Designing a minibinder for the ribonuclease P protein component

The target is the protein component of ribonuclease P, the enzyme that trims the 5′ ends of precursor transfer RNAs. Its binding site spans a helix, several strands and their adjoining loops, where lysines are interspersed with aromatic and aliphatic side chains. The binder has 73 residues, arranged as two helices joined by an acidic loop.

Target sequence: MLPKKNRLTKKKDFEKAYQKGRKFFLKSGDVIINIAENDKLDTRAGFLVGKSFSGKAAYRNKMKRTLREVFHQQLKNIKPGFDIVISCKSNNQNKEQINYTEAPRQLMKLLEKSKLLKK

Starting binder: SQQLRQQITREFMEFMKDLMPHDEDLFQEIVENGEPGDDDDDDDEEAFRQRMMQSLFNEMPDMFEQFVEESLQ

Predicted structure:
């Protein structure tokens, strides 16, 4: 379970990171991250998986848990002082298969691409 | 070439469609993660979508550069 100090909890902080943060994505991936600097000692994360990703709540909740677990496992390797929104793209192309095994890899690549990982 | 540039631009515009915020659950997830007593009385879904759209527009040049880099790999 992600420690409370590492959770985005305020609506305004969520919106700031999502709307004003820098976006990182993979052309063929489902996962997106938005990163904004905060004025705190800890990096915080929020997880957004909406109906446009899947109409089935069970699938949305499974994806959120999968991404949250990856973030938690990597937390000690992540630079402090950022608010991160981790989300999934719309499934507008009517994909029939949701690949939960690829989401951890995608999030790891995004953490590397955005230079959030400690050297 | 001009044909490659046009193809990448078309693919980018299709990619941007997948990023468009059009889901009540994104708004609801932000509201549900908020602490009790957070001020969100004046926010509605349409205003939220307008802010999200503006954010995507403002970041479009950087996003296009990322997209081009991946397309050339």
């Amino acid at each position: 379970m992600l420690p409370k100090k590492n959770r985005l909890t305020k609506k305004k902080d969520f919106e700031k990171a999502y709307q004003k943060g820098r976006k990182f994505f993979l052309k063929s991936g489902d996962v997106i991250i938005n990163i904004a600097e905060n004025d705190k000692l800890d990096t915080r994360a929020g997880f957004l998986v909406g109906k446009s990703f899947s109409g089935k709540a069970a699938y949305r909740n499974k994806m959120k848990r999968t991404l949250r677990e990856v973030f938690h496992q990597q937390l000690k390797n992540i630079k402090p002082g950022f608010d991160i929104v981790i989300s999934c793209k719309s499934n507008n192309q009517n994909k029939e298969q949701i690949n939960y095994t690829e989401a951890p890899r995608q999030l790891m690549k995004l953490l590397e691409k955005s230079k959030l990982l400690k050297k | 070439s001009q044909q490659l540039r046009q193809q990448i631009t078309r693919e980018f515009m299709e990619f941007m469609k997948d990023l468009m915020p059009h889901d009540e659950d994104l708004f609801q997830e932000i509201v549900e993660n908020g602490e009790p007593g957070d001020d969100d009385d004046d926010d509605d879904e349409e205003a939220f979508r307008q802010r999200m759209m503006q954010s995507l527009f403002n970041e479009m040049p950087d996003m296009f550069e990322q997209f081009v880099e991946e397309s050339l790999q």

All structures and binding effects described here come from a prediction model, not from laboratory experiments. Each round mutates the best binder so far, called the reference, and is compared with it. Mutated residues always belong to the binder.

1. Asp25Pro + Glu70Lys. In the first helix, Asp25 lies against target Gly50 and Lys51 and hydrogen-bonds to the Lys51 backbone. In the second, Glu70 contacts target Leu26, the Lys27 backbone and, through a salt bridge, Lys113. Predicted affinity decreases sharply, and the starting design remains the reference. The model cannot place this variant reliably. Proline may distort the helix, and lysine may be repelled by the target's lysines.

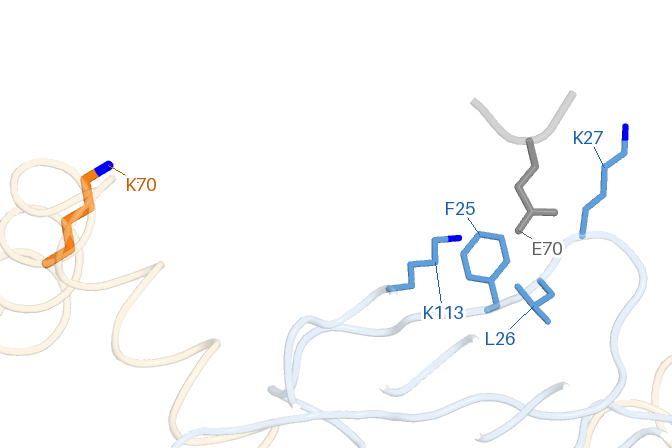
Glu70Lys laid onto the earlier pose near target Leu26, Lys27 and Lys113, with the old side chain gray, the new one orange and target residues blue. Dashes in these pictures mark polar contacts in a single prediction; the text goes by what most predictions agree on, which may be fewer bonds.

2. Phe15Tyr + Phe48Met. Phe15, in the first helix, rests on target Phe25 and Lys89, while Phe48, in the second, meets target Glu15. Computed binding goes up, and this variant becomes the reference. Both new side chains keep the same partners. Flexible methionine may fit better beside the glutamate, but the contacts offer no clear explanation.

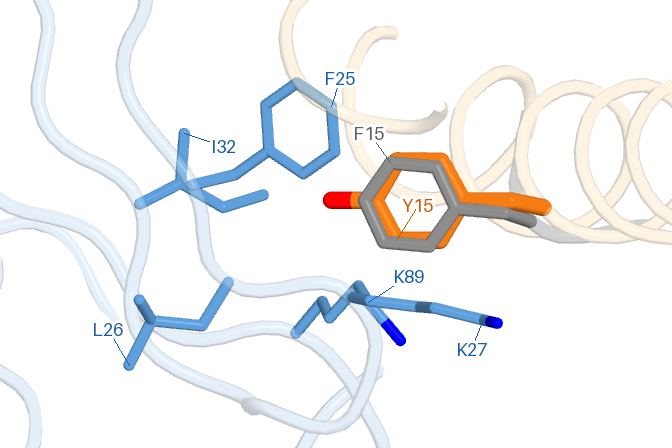
Phe15Tyr with target Phe25, Ile32 and Lys89.

3. Asp23Thr + Val31Lys. Both lie in the first helix, where Asp23 hydrogen-bonds to target Tyr18 and Val31 grazes target Lys11. Predicted binding is stronger, and both mutations are carried forward. Thr23 makes only slight contact with Tyr18, while the Lys31 backbone hydrogen-bonds to Lys11. Binder Met52 gains a backbone hydrogen bond to target Tyr18, and binder Glu59 a salt bridge to target Lys23, so the benefit may come from a small resettling of the interface.

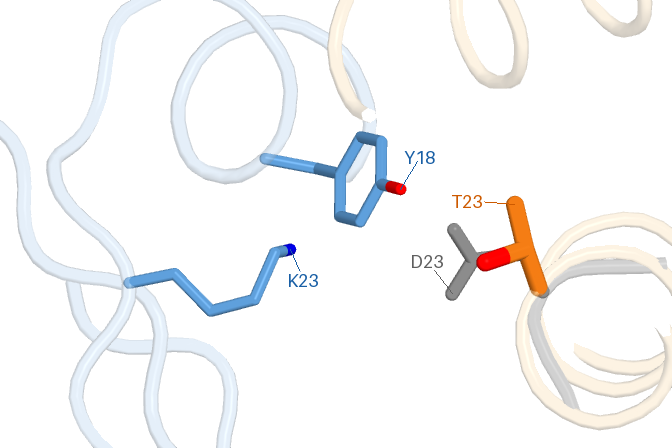
Asp23Thr with target Tyr18 and Lys23.

4. His22Ile + Asp39Tyr. His22, in the first helix, hydrogen-bonds to target Ser87 and touches Cys88 and Lys89. Asp39, in the loop, pairs with target Lys12. Predicted affinity decreases, so the reference stands. Ile22 retains only Lys89, Tyr39 finds no stable partner, and several binder contacts with target Tyr18 disappear. Either lost polar interaction could contribute.

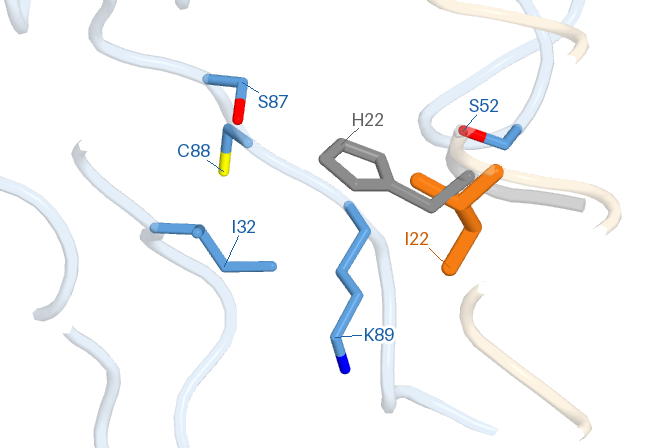
His22Ile with target Ser87, Cys88 and Lys89.

5. Tyr15Glu + Met63Ile. Tyr15 contacts target Phe25 and Lys89, and Met63, in the second helix, lies across target Lys23 and Phe25. By the model, the variant is less likely to bind, and it is set aside. Glu15 forms a salt bridge with Lys89 and Ile63 keeps the methionine's partners, but binder Glu70 loses its hydrogen bond to the target Lys27 backbone. A charge beside Phe25, or a branched residue at 63, may cost more than the salt bridge returns.

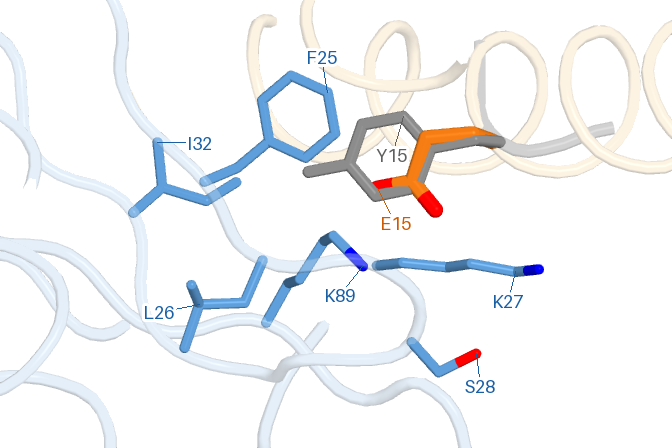
Tyr15Glu with target Phe25, Ile32 and Lys89.

6. Ile30Asp + Met52Gln. Ile30, in the first helix, nestles among target Lys11, Phe14 and Leu48. Met52, in the second, rests on target Tyr18 and bonds to it through the backbone. Computed binding goes down steeply, and neither mutation is kept. Asp30 has no lasting contact, and Gln52 only brushes Tyr18 and Gln19. Polar groups probably suit these surfaces poorly, since burying them means shedding bound water.

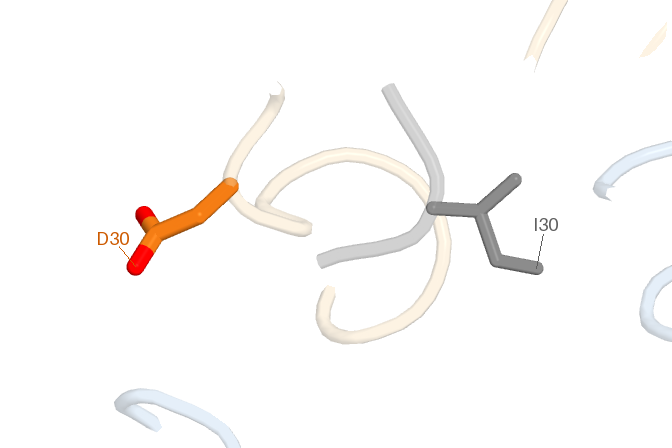
Ile30Asp, with the earlier binder laid onto the new pose and no target residue drawn.

7. Leu19Tyr + Gly34Thr. Leu19, in the first helix, lightly touches target Lys23, Ile32 and Lys89, while Gly34, in the loop, skims target Thr9 and Lys11. Predicted binding is weaker, and the reference is retained. Tyr19 presses on Lys23 and Ile32, and Thr34 on Lys11 and Phe14. However, binder Met63 leaves target Lys23, and binder Lys31 loses its backbone hydrogen bond. The added bulk seems to displace existing contacts.

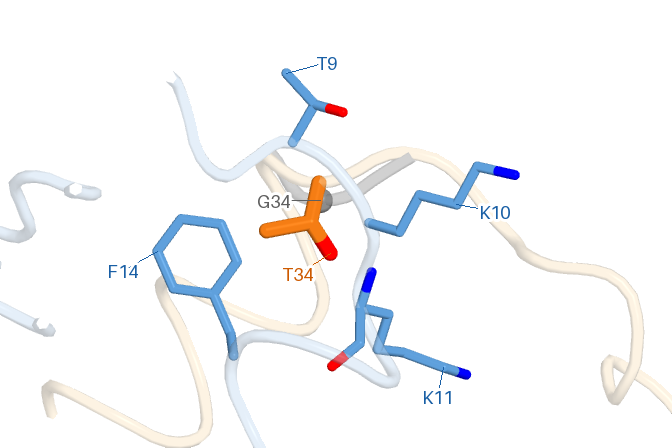
Gly34Thr with target Thr9, Lys11 and Phe14.

8. Arg51Gln + Phe67Tyr. In the second helix, Arg51 forms a salt bridge with target Glu15 and touches Gln19, while Phe67 covers target Phe25 and Lys27. Predicted affinity is essentially unchanged, and the reference stays. Gln51 keeps only Gln19, and Tyr67 keeps both partners. The salt bridge appears dispensable, perhaps because water competes for its charges.

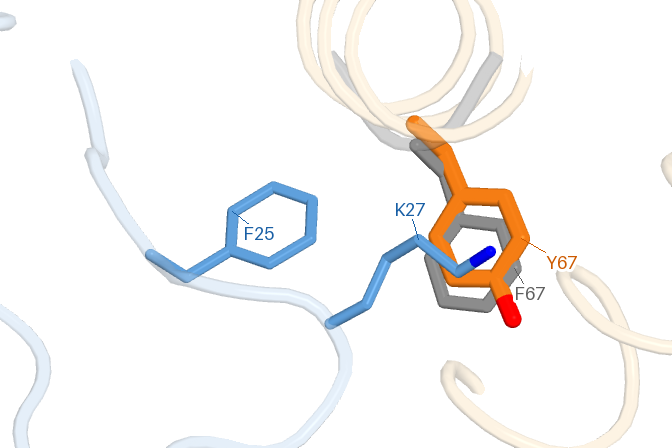
Phe67Tyr with target Phe25 and Lys27.

9. Asp62Trp + Gln66Val. In the second helix, Asp62 pairs with target Arg22. Gln66 hydrogen-bonds to the target's Lys23 backbone and to Lys113, and lies against Phe24 and Phe25. The model rates this variant far less likely to bind, and it is dropped. Trp62 touches Lys23, Val66 reaches only Phe25, and the binder shifts, costing His22 and Asp25 hydrogen bonds in its other helix. The replaced polar residues probably help hold the binder in register.

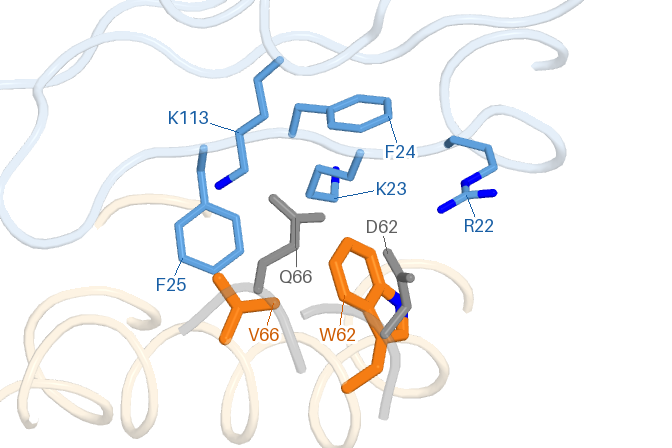
Gln66Val and Asp62Trp with target Arg22, Lys23, Phe25 and Lys113.

10. His22Ile + Glu70Tyr. His22 bonds to target Ser87, and Glu70 lies along target Leu26 and Lys27, bonding to the latter's backbone. Predicted binding is much weaker, leaving the reference in place. Ile22 again loses Ser87. Tyr70 hydrogen-bonds to target Lys113 but gives up the backbone bond. The decline exceeds that of round 4, which shares His22Ile, suggesting that a ring is a poor substitute at 70.

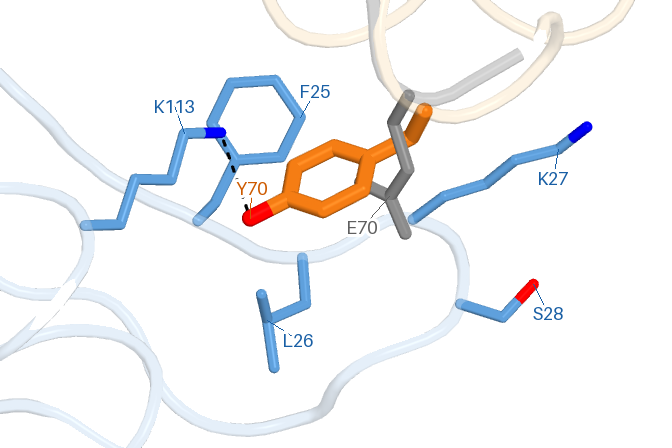
Glu70Tyr with target Leu26, Lys27 and Lys113.

11. Glu29Arg + Leu56Met. Glu29, in the first helix, contacts target Val49 and Gly50 and forms a salt bridge with Lys64. Leu56, in the second, grazes target Tyr18 and Lys23. Computed binding holds about level, and the reference is unchanged. Arg29 touches only Gly50, and Met56 remains peripheral. Tolerance of a reversed charge suggests that the Lys64 salt bridge contributes little.

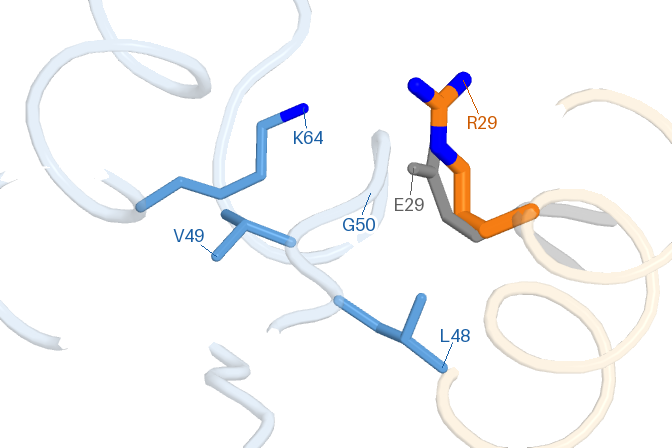
Glu29Arg with target Val49, Gly50 and Lys64.

12. Leu19Tyr + Glu29Val. Leu19 sits loosely by target Lys23, Ile32 and Lys89, and Glu29 meets target Val49, Gly50 and Lys64. Predicted affinity decreases, and the pair is discarded. Val29 contacts target Leu48 instead. Tyr19 reaches Lys23 and Ile32, and binder Met63 loses Lys23 just as in round 7. This repetition points to crowding by the tyrosine, although valine may share the cost.

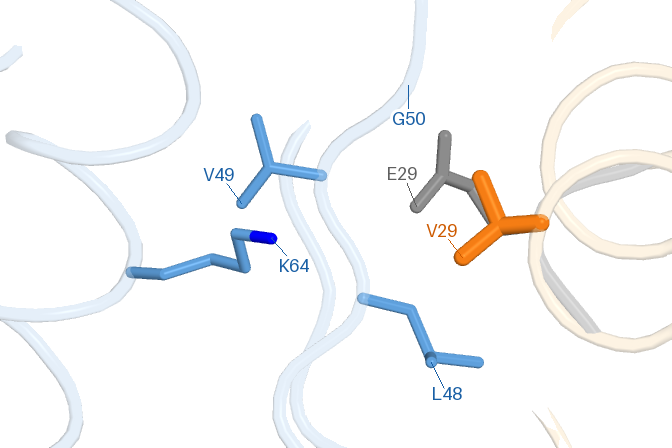
Glu29Val with target Leu48, Gly50 and Lys64.

13. Asp41Arg + Gln66His. Asp41, in the loop, is in faint contact with target Lys12, while Gln66 spans target Lys23, Phe24, Phe25 and Lys113. Computed binding goes down, so the reference stands. Arg41 has no consistent partner, and His66 retains only Phe25. Binder Glu59 also loses its bond to the target Lys23 backbone, and binder Asp62 its salt bridge. Like valine, histidine apparently cannot reproduce the glutamine's hydrogen bonds.

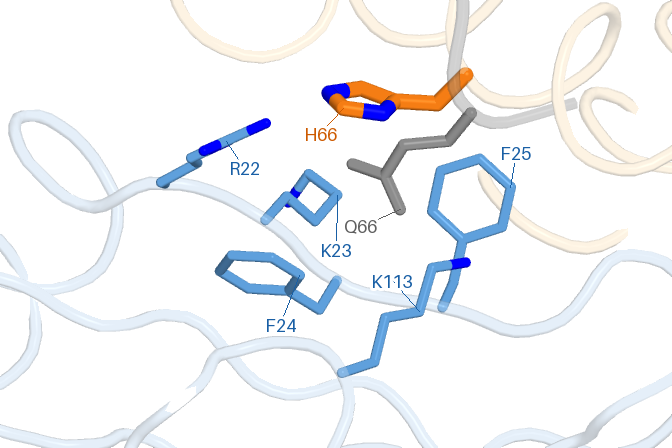
Gln66His with target Lys23, Phe24, Phe25 and Lys113.

14. His22Val + Glu29Asn. His22 engages target Ser87, Cys88 and Lys89, and Glu29 engages target Val49, Gly50 and Lys64. The variant is less likely to bind, by the model, and is not kept. Val22 touches only Lys89, and Asn29 only target Leu48. Every replacement of His22 removes the Ser87 hydrogen bond and accompanies a decline, making that loss the likelier cause, though shortening residue 29 may also matter.

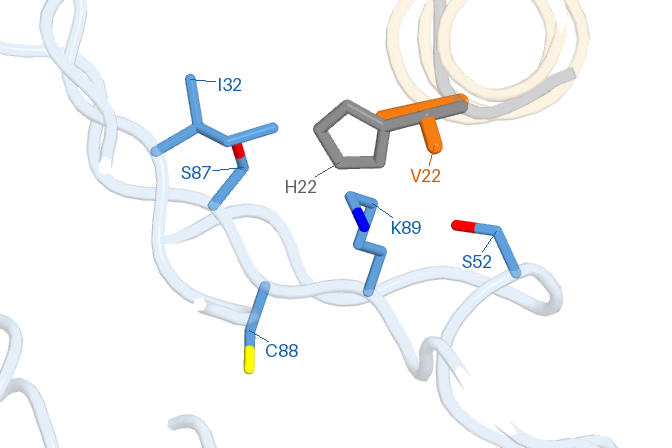
His22Val with target Ser87, Cys88 and Lys89.

15. Glu59Phe + Glu70Gln. Glu59, in the second helix, forms a salt bridge with target Lys23 and bonds to its backbone. Glu70 touches target Leu26 and bonds to the Lys27 backbone. Predicted affinity increases, and this variant becomes the reference. Phe59 lies along the target from Lys20 to Lys23, and Gln70 hydrogen-bonds to the backbone of both Phe25 and Lys27. Unlike a carboxylate, an amide can donate as well as accept hydrogen bonds, which plausibly suits this exposed backbone.

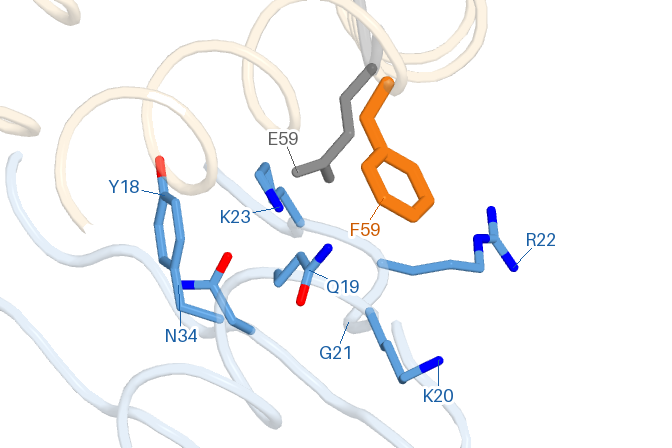
Glu59Phe with target Lys20, Gly21, Arg22 and Lys23.

16. Asp38Glu + Phe59Ser. Asp38, in the loop, brushes target Lys10, and Phe59 covers target Lys20 through Lys23. Predicted binding is about as strong as before, and the reference stays. Glu38 makes no stable contact, while Ser59 hydrogen-bonds to Lys23. The ring therefore seems unnecessary. This hints that Gln70 matters more in round 15, although serine's hydrogen bond may compensate for the lost packing.

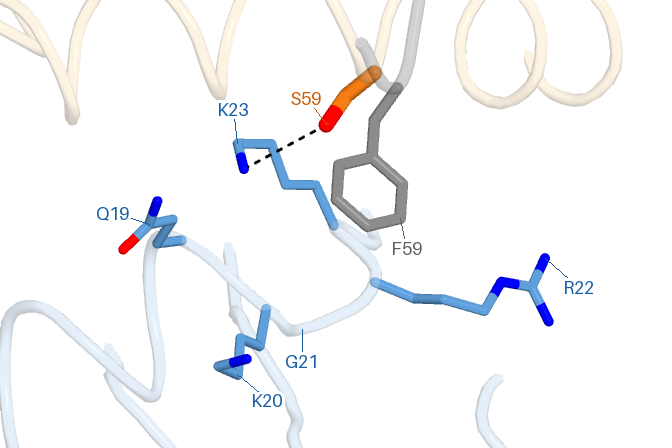
Phe59Ser with target Lys20, Arg22 and Lys23.

17. Tyr15Val + Arg51Asn. Tyr15 rests on target Phe25, and Arg51 pairs with target Glu15 and touches Gln19. The model finds the variant about equally likely to bind, so the reference is retained. Val15 still meets Phe25, and Asn51 keeps Gln19 while hydrogen-bonding to Glu15. A small nonpolar side chain appears sufficient at 15, and the charge at 51 again seems optional.

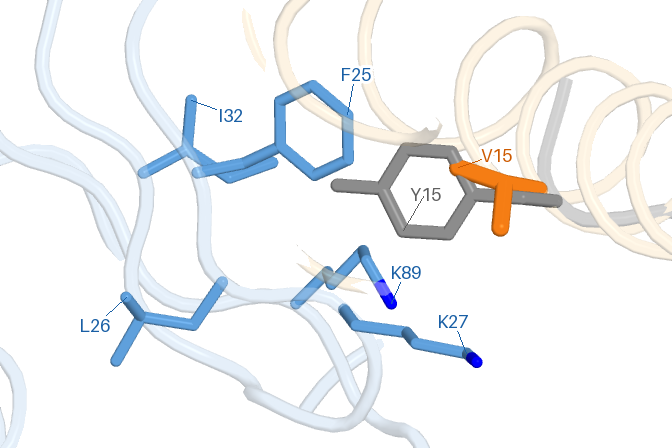
Tyr15Val with target Phe25, Ile32 and Lys89.

18. Pro21Asn + Lys31Val. Pro21, in the first helix, has no regular target partner, and the Lys31 backbone bonds to target Lys11. Computed binding shows little change, and the reference stands. Asn21 is likewise unengaged, and Val31 preserves the backbone bond. Because restoring valine has no evident cost, Asp23Thr is the likelier source of the gain in round 3, though it is never tested alone.

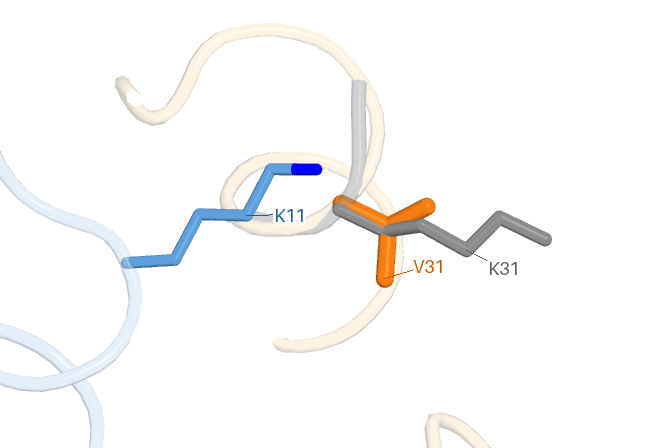
Lys31Val with target Lys11.

The best design is that of round 15, carrying Phe15Tyr + Asp23Thr + Val31Lys + Phe48Met + Glu59Phe + Glu70Gln. Its predicted binding is far stronger than that of the starting design, and the model is confident in its interface.

Final binder: SQQLRQQITREFMEYMKDLMPHTEDLFQEIKENGEPGDDDDDDDEEAMRQRMMQSLFNFMPDMFEQFVEQSLQ

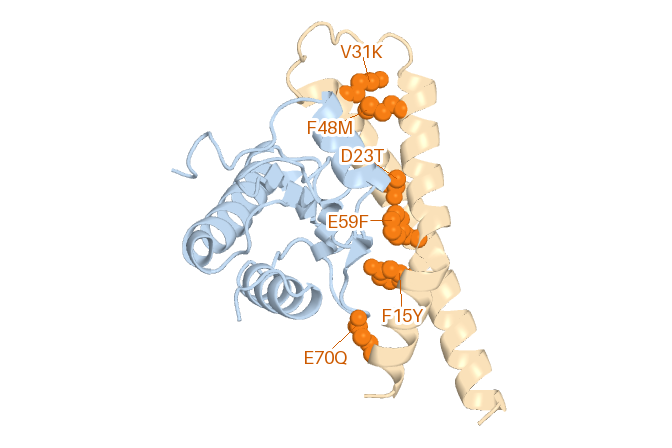
The final complex, with the target pale blue, the binder pale orange and side chains that differ from the start as orange spheres.

Because mutations come in pairs, the preferences of single positions are inferences. The predictions favor polar side chains that make specific hydrogen bonds: binder His22 to target Ser87, Gln66 to the target's Lys23 backbone and Lys113, and Gln70 to its Phe25 and Lys27 backbone. They also favor keeping binder Asp25 beside the target's Lys51 loop, Asp62 beside target Arg22, and threonine at 23, which hydrogen-bonds to target Tyr18 in the final model.

Nonpolar packing completes the modelled interface. Binder Ile30 meets target Phe14 and Leu48, Met52 meets Tyr18, and binder positions 15, 63 and 67 surround Phe25. Position 15 accepts an aromatic residue or valine, and position 67 accepts phenylalanine or tyrosine. Positions 31, 51 and 59 are permissive, and position 29 tolerates either glutamate or arginine.

The predictions argue against proline at 25, tyrosine at 19, aliphatic residues at 22, valine or histidine at 66, lysine or tyrosine at 70, and acidic residues at 15 or 30. Despite the target's many lysines, they favor well-placed hydrogen bonds and uncrowded nonpolar contacts over simply adding salt bridges.